# Fitting a nanobody to the strand and helices of SctL

An exposed β-strand offers backbone hydrogen bonds that any sequence could in principle make, so recognizing it also means satisfying the side chains around it. On SctL, a type III secretion protein from Bacillota, the strand in question lay among helices that mixed methionines and aliphatic residues with polar groups, near an acidic tail. Every structure and binding effect described here was computed, not measured.

Target sequence: MPSLYKHVAVDTASKVNIPIAEVKTAPLQLNPGDDVLEMALQIRAEALFQEKWEAAQLELAMERGRLLAEVDAERERVRAVAEREGFEAGASRAQAEAQALMLQVQESYAVLEADRVRFIEGSRQQIVDLVVTTAEHFMHEQMQRVPELLLNMVARAIQELVSRRKVCIFVNPNRVETVSAYSYLLPGTADGNEVLIRPDPSLDLESFRVEDDSGAIVASLTEHMKIMRQVQADD

Starting nanobody (VHH): QVQLQESGGGLVQAGGSLRLSCAASGSITRFNPMGWYRQAPGKQREFVAISLLSLTKYAGSVKGRFTISRDNAKNTVYLQMNSLEPEDTAVYYCNVQKGLLGYWGQGTQVTVSA

Predicted starting complex, target first:
């Protein structure tokens, strides 16, 4: 029991000089026993120094181990947070860029669709205008060359009338003479039906209007195309 | 042979409504345009409305007030005239186009009093 407290007296001093001679001789008057006591005290002091030194080294090792564990734990926490925040920021930025790109694509598609519609509608109108113009020129030339064509068309229109008792035929003033000269070929003239031929300056050379009590029949490419264009007109 | 019979004209006060009908007899299909034109006293005949297939078109002066409709099973075209004004007073003519031939009815009088 008492010896255990001896190492405590030198716990921290592994490099301390030990003044053994002064401690052990209340009367140290050059006695041969003084050398033995000094040696014993030195051995004990060295033992206590070694014990204290080893305890200090163990404590430092434990403290170093604890601090290293704390550093490693903190490093992992910082790494995990940084990885998560980096991933979330990258994902958010990629989402925003994808949305912006998708809006650009949608806008470009809307522009292309509008251009396509305008091109198709414009091309359709040009084709219609060419067909109408060509048909008008062809009909005009045929009517100049074959006057009987007008009469045949008038005759067919008269056959479409419900009541043929009073028939009025309107033609261009320049066609009145021609139609009148051949009026005996028209349906119903031999039967005593009333057939009148009158000028209408609003009709072109290849056009006519036939009227009776119930209504009228108009043969005019120009009028027909005007009506068809009203169906096609943009609002 | 195609006959047109217009009906439904008459006298109405301003702001009133009328419905005109035009029945076409004969071989008329949904591919033959049918429409309405009008002629006021002292004026030239003007376009009112036309129907072809699912398409309808109107003169600017009647848009939103007049509605053209068509019953292809009866070969009949209708003109619903709402919010009538004295300026709408005219003889209303029905027209059908079949090939190059335009068929016109006798017309029906519409009079809108102030």
């Amino acid at each position: 029991m008492p010896s255990l407290y001896k190492h405590v007296a030198v716990d921290t001093a592994s490099k301390v000089n030990i003044p053994i001679a002064e401690v052990k001789t209340a009367p140290l008057q050059l006695n041969p026993g003084d050398d033995v006591l000094e040696m014993a005290l030195q051995i004990r002091a060295e033992a206590l120094f070694q014990e204290k030194w080893e305890a200090a080294q163990l404590e430092l090792a434990m403290e170093r181990g604890r601090l290293l564990a704390e550093v490693d734990a903190e490093r992992e926490r910082v790494r995990a947070v940084a990885e998560r925040e980096g991933f979330e920021a990258g994902a958010s930025r990629a989402q925003a860029e994808a949305q912006a790109l998708m809006l650009q694509v949608q806008e470009s598609y809307a522009v292309l669709e509008a251009d396509r519609v305008r091109f198709i509608e414009g091309s359709r109108q040009q084709i219609v205008d060419l067909v109408v113009t060509t048909a008008e020129h062809f009909m005009h030339e045929q009517m100049q060359r074959v006057p009987e064509l007008l009469l045949n068309m008038v005759a067919r229109a008269i056959q479409e009338l419900v009541s043929r008792r009073k028939v009025c035929i309107f033609v261009n003033p320049n066609r009145v003479e021609t139609v009148s000269a051949y009026s005996y070929l028209l349906p119903g003239t031999a039967d005593g039906n009333e057939v009148l031929i009158r000028p209408d300056p609003s009709l072109d050379l290849e056009s006519f209007r036939v009227e009776d009590d119930s209504g009228a029949i108009v043969a005019s490419l120009t009028e027909h195309m005007k009506i068809m264009r009203q169906v096609q007109a943009d609002d | 042979q195609v006959q047109l019979q217009e009906s439904g004209g008459g006298l109405v006060q301003a702001g009133g409504s009328l419905r005109l009908s035009c029945a076409a007899s004969g071989s008329i299909t949904r591919f033959n345009p049918m429409g309405w034109y009008r002629q006021a006293p002292g004026k030239q005949r003007e376009f009112v409305a036309i129907s072809l297939l699912s398409l309808t078109k109107y003169a600017g002066s009647v848009k939103g007030r007049f509605t053209i409709s068509r019953d292809n099973a009866k070969n009949t075209v209708y003109l619903q005239m709402n919010s009538l004004e004295p300026e709408d007073t005219a003889v209303y003519y029905c027209n059908v186009q079949k090939g190059l031939l335009g068929y016109w009815g006798q017309g029906t009088q519409v009079t809108v009093s102030a």

Numbering runs sequentially along each chain, not by an antibody scheme. In the starting model, the binder's G102 and W104 made backbone hydrogen bonds to V218 and A216 of the target strand. CDR3 also reached the target's H224, while CDR2 lay against V231 and the tail. Every substitution below is in the binder.

## 1. L55→V

Relative to the starting design, L55→V improved predicted binding. In CDR2, leucine had only grazed the target's V231, whereas valine settled against it. The shorter, β-branched side chain presumably presented its methyl groups better to this nonpolar spot. The substitution was kept.

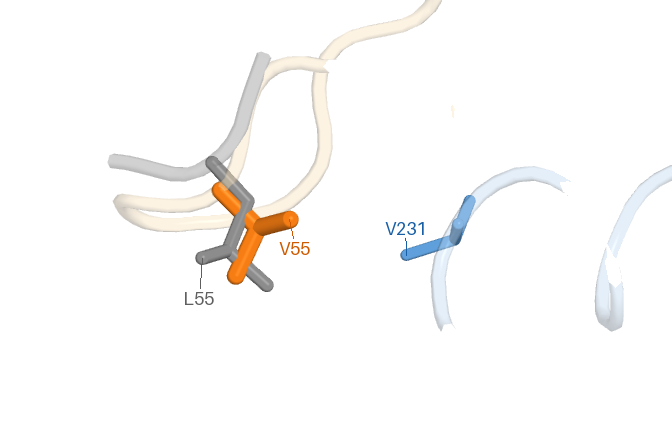
L55→V beside target V231, with the old side chain gray, the new one orange and target residues blue. In every panel, a dashed line is a polar contact in that particular model; a bond that most other predictions lack is treated as absent in the text.

## 2. K57→S/Y58→H/L100→Y

There was reason to expect that K57→S/Y58→H/L100→Y made binding stronger. In CDR2, K57 had lain against the target's V231 and hydrogen-bonded to the A233 backbone. Serine instead bonded to the Q230 backbone and, through its own main chain, to D235. H58 added hydrogen bonds to D235 where tyrosine had made no lasting contact.

In CDR3, L100 had touched only the target's H224, but tyrosine also covered M153, A219, S220 and L221. Either loop could have supplied the gain, and all three substitutions were carried forward.

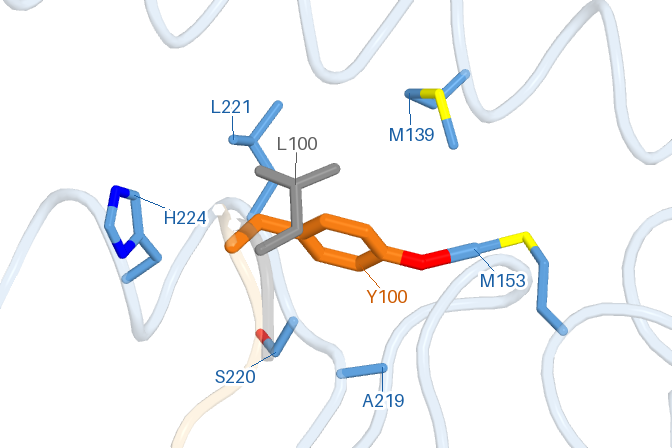
L100→Y with target M139, M153, A219, S220, L221 and H224.

## 3. G102→R

The predicted effect of G102→R on affinity was severely detrimental. Glycine had paired its backbone with the target's V218, and with arginine the complex could not be modelled reliably. A long, charged side chain was probably hard to accommodate where the two main chains met. Glycine stayed.

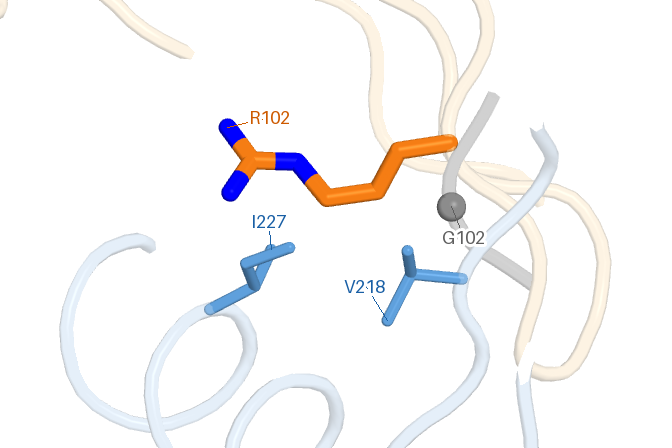
G102→R with target V218 and I227.

## 4. Q97→Y

Q97→Y, within CDR3, strongly disfavored binding in the prediction. Glutamine had hydrogen-bonded to the target's H224 while resting against it and I227. The variant had no trustworthy placement, so I could only infer that a rigid ring was a poor stand-in for the flexible amide. It was dropped.

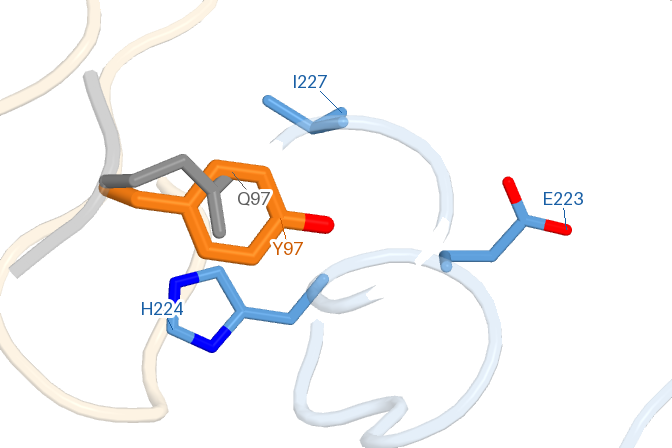
Q97→Y with target E223, H224 and I227.

## 5. Y100→I/L101→T/G102→D

Against the best design so far, the computed outcome for Y100→I/L101→T/G102→D was a heavy loss. These CDR3 positions had supplied the broad tyrosine contact, a leucine against the target's A219 and the backbone pairing with V218. No dependable complex emerged. Smaller side chains and a new charge beside the strand were both plausible causes, and none of the substitutions was kept.

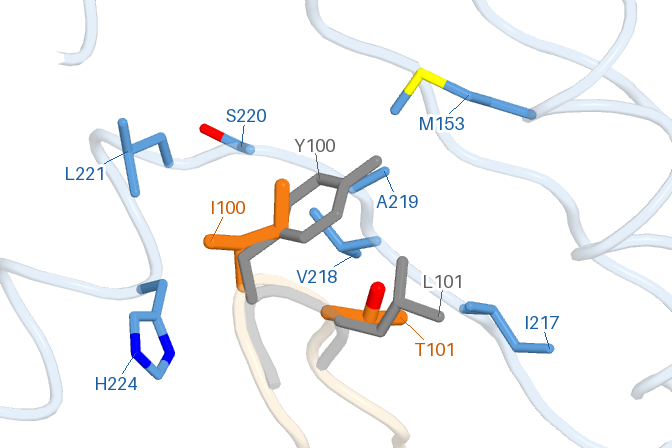
Y100→I and L101→T laid onto the earlier design's pose, with target M153, I217 to L221 and H224.

## 6. G99→S/Y100→R/L101→V

G99→S/Y100→R/L101→V greatly weakened predicted binding and was discarded. G99 had made a backbone hydrogen bond to the target's H224, with Y100 and L101 covering the surface around A219. The variant's position on the target was uncertain. Arginine may have suited that largely nonpolar patch badly, but its effect could not be separated from the others.

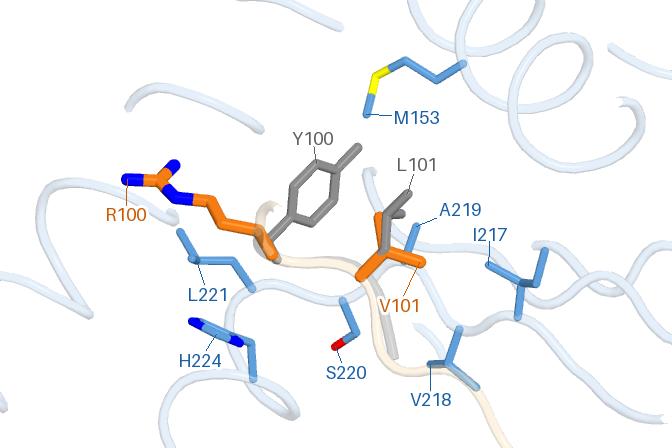
Y100→R and L101→V laid onto the earlier design's pose, with target M153, I217 to L221 and H224.

## 7. L52→I/T56→L/L101→N

With L52→I/T56→L/L101→N, modelled binding deteriorated sharply from the best design so far. In CDR2, L52 had leaned on the target's V231, and T56 had just brushed A233 and D235. With no credible complex to inspect, I suspected the polar asparagine replacing leucine against A219, though the CDR2 changes could also have mattered. The variant was set aside.

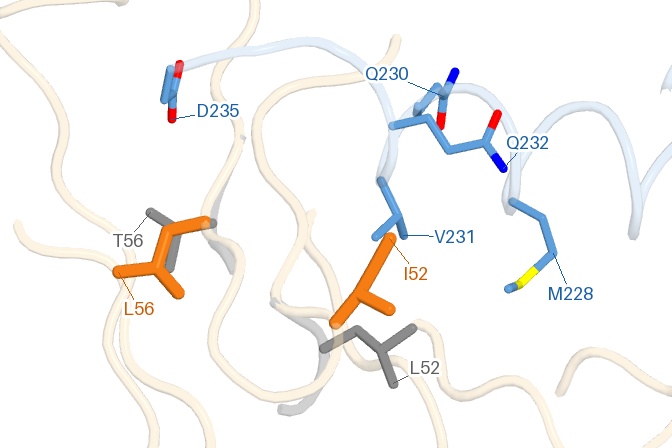
L52→I and T56→L laid onto the earlier design's pose, with target M228, Q230, V231, Q232 and D235.

## 8. S57→V

S57→V was expected to make binding much weaker. Valine gained nonpolar contact with the target's V231 and A233 but gave up the hydrogen bonds to Q230 and D235. The binder's framework Y37 also stopped packing against Q230. Polar anchoring seemed to be worth more here than added hydrophobic surface, and serine was retained.

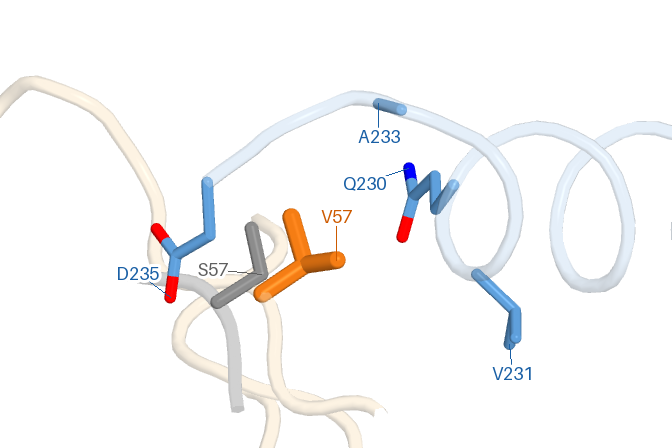
S57→V with target Q230, V231, A233 and D235.

## 9. Y103→Q

For affinity, Y103→Q was predicted to be highly detrimental. This CDR3 tyrosine had lain against the target's I217 and E160 and hydrogen-bonded to the latter. Glutamine kept only the I217 contact. A new salt bridge from the binder's K98 to E160 did not compensate, suggesting that the ring and its hydroxyl served this spot better. Tyrosine remained.

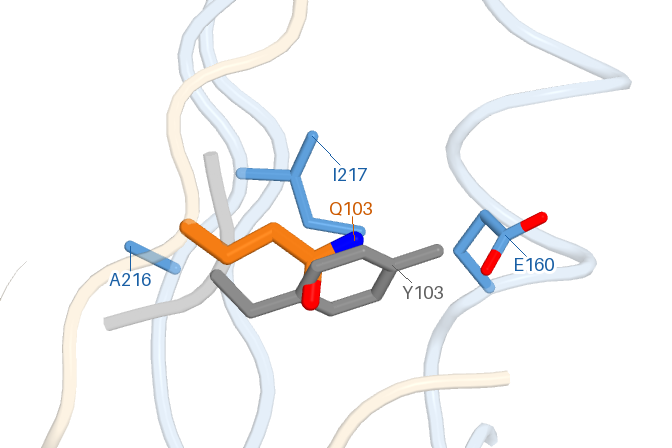
Y103→Q with target E160, A216 and I217.

## 10. Y100→S

In the model, Y100→S strongly disfavored binding. Serine merely skimmed the target's M153, V218 and A219, and the neighboring G99 lost its bond to H224. New hydrogen bonds from the binder's K63 to the D234 backbone and from W104 to E223 did not rescue it. As a lone substitution, it argued that the surface covered by the ring mattered, and it was not kept.

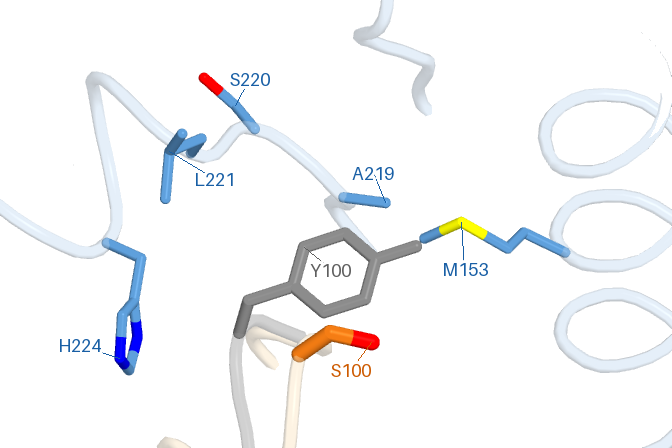
Y100→S with target M153, A219, S220, L221 and H224.

## 11. I50→G/V55→I/L101→F

The predicted outcome of I50→G/V55→I/L101→F, compared with the best design so far, was a gain. Leucine 101 had touched only the target's A219, whereas phenylalanine also reached I217, M153, R156 and A157, bridging strand and helix.

CDR2 rearranged as well. G50 surrendered most of isoleucine's contact with the target's Q230 and V231, I55 moved from V231 to R124, and L52 shifted from V231 to Q232. The binder's P33 picked up V231 and Q1 bonded to the L161 backbone, while Y37's packing against Q230 and G99's bond to H224 disappeared. The new ring was an attractive but unproven explanation, and all three substitutions went forward.

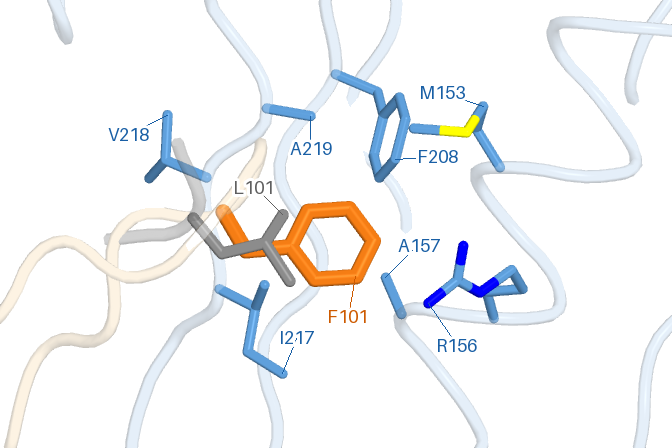
L101→F with target M153, R156, A157, F208, I217, V218 and A219.

## 12. N95→I/Y100→L/Y103→H

N95→I/Y100→L/Y103→H markedly weakened computed binding and was not adopted. N95 had made only glancing contact with the target's I227, but Y100 had covered M139, M153 and A219, and Y103 had engaged E160 and I217. The variant could not be placed with confidence. Losing both tyrosines was the likelier cause, since each had been costly to replace alone.

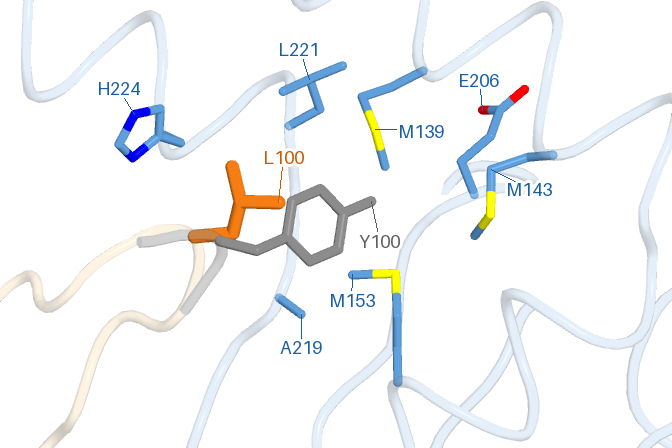
Y100→L with target M139, M143, M153, E206, A219, L221 and H224.

## 13. N95→Y/F101→L/G102→N

Under N95→Y/F101→L/G102→N, predicted binding fell far below the best design so far, and no reliable complex was found. The variant put a ring at the marginal contact with the target's I227, removed the ring bridging M153 and I217, and added a side chain at the V218 pairing. Leucine 101 had been tolerated earlier, so I leaned toward the other two as causes. All three were dropped.

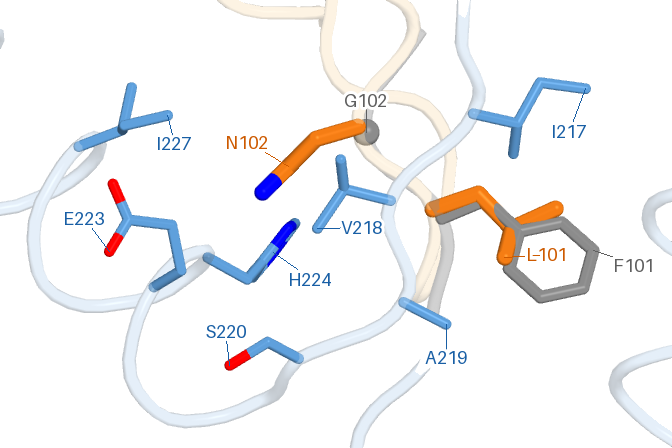
F101→L and G102→N with target I217 to S220, E223, H224 and I227.

## 14. P33→Y/G102→L/Y103→N

There were grounds to expect much weaker binding from P33→Y/G102→L/Y103→N. In CDR1, Y33 kept proline's contact with the target's V231 but traded M228 for I227. L102 preserved the V218 backbone bond and touched E223, H224 and I227, so a side chain could fit there, although the binder's Q97 lost I227. N103 gave up E160 and scarcely reached A216 and I217, echoing the earlier glutamine. That loss may have outweighed the added packing, and the variant was rejected.

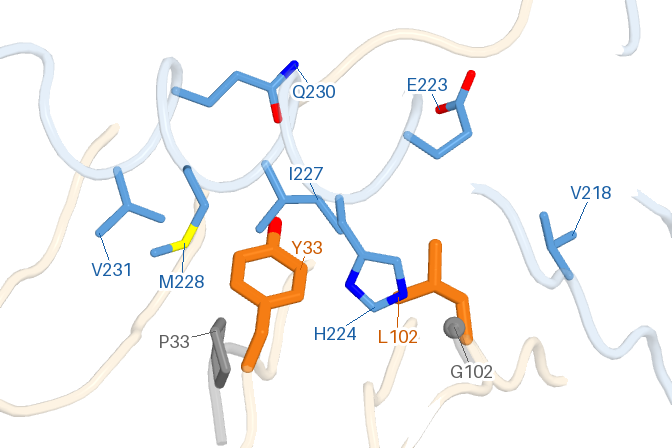
G102→L and P33→Y with target V218, E223, H224, I227, M228, Q230 and V231.

## 15. I55→Y/Q97→S/Y103→R

The expected effect of I55→Y/Q97→S/Y103→R on affinity was very unfavorable, and it was not kept. The original side chains had engaged the target's R124, H224 and I227, and E160 and I217, respectively. Serine probably lacked glutamine's reach, and arginine's possible attraction to E160 did not save the variant. Without a dependable model, the cause remained open.

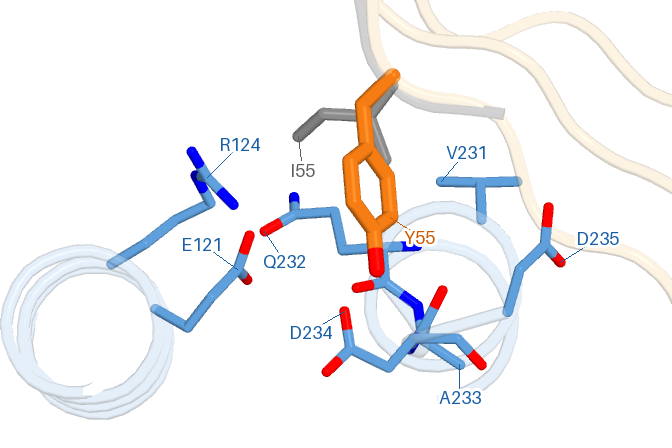
I55→Y laid onto the earlier design's pose, with target E121, R124 and V231 to D235.

## The best design and what the target wants

Variant 11 was the best overall, differing from the start by I50→G/L55→I/K57→S/Y58→H/L100→Y/L101→F. Its predicted binding was far better than the starting design's, with moderate confidence in the interface.

Final sequence: QVQLQESGGGLVQAGGSLRLSCAASGSITRFNPMGWYRQAPGKQREFVAGSLLSITSHAGSVKGRFTISRDNAKNTVYLQMNSLEPEDTAVYYCNVQKGYFGYWGQGTQVTVSA

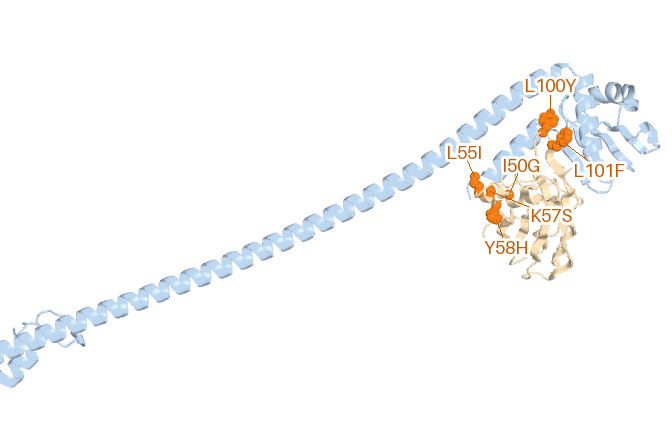
The whole final complex, with the target pale blue, the binder pale orange and side chains that differ from the start as orange spheres.

The predictions favored a binder that paired with the target strand through G102 and W104 and covered the adjacent surface with aromatic rings. Y100 lay over the target's M139, M153 and A219, F101 bridged strand and helix, and Y103 combined I217 packing with a hydrogen bond to E160. The tyrosines were supported by single substitutions, the phenylalanine only as part of a group. Glutamine was preferred at 97, facing H224 and I227.

In CDR2, the models favored a modest branched aliphatic residue at 55, a small hydrogen-bonding one at 57 and, less certainly, histidine at 58 toward the target's D235. They argued against shrinking the CDR3 rings, putting valine at 57, or replacing G102, especially with arginine. New salt bridges or hydrogen bonds elsewhere did not make up for a lost tyrosine.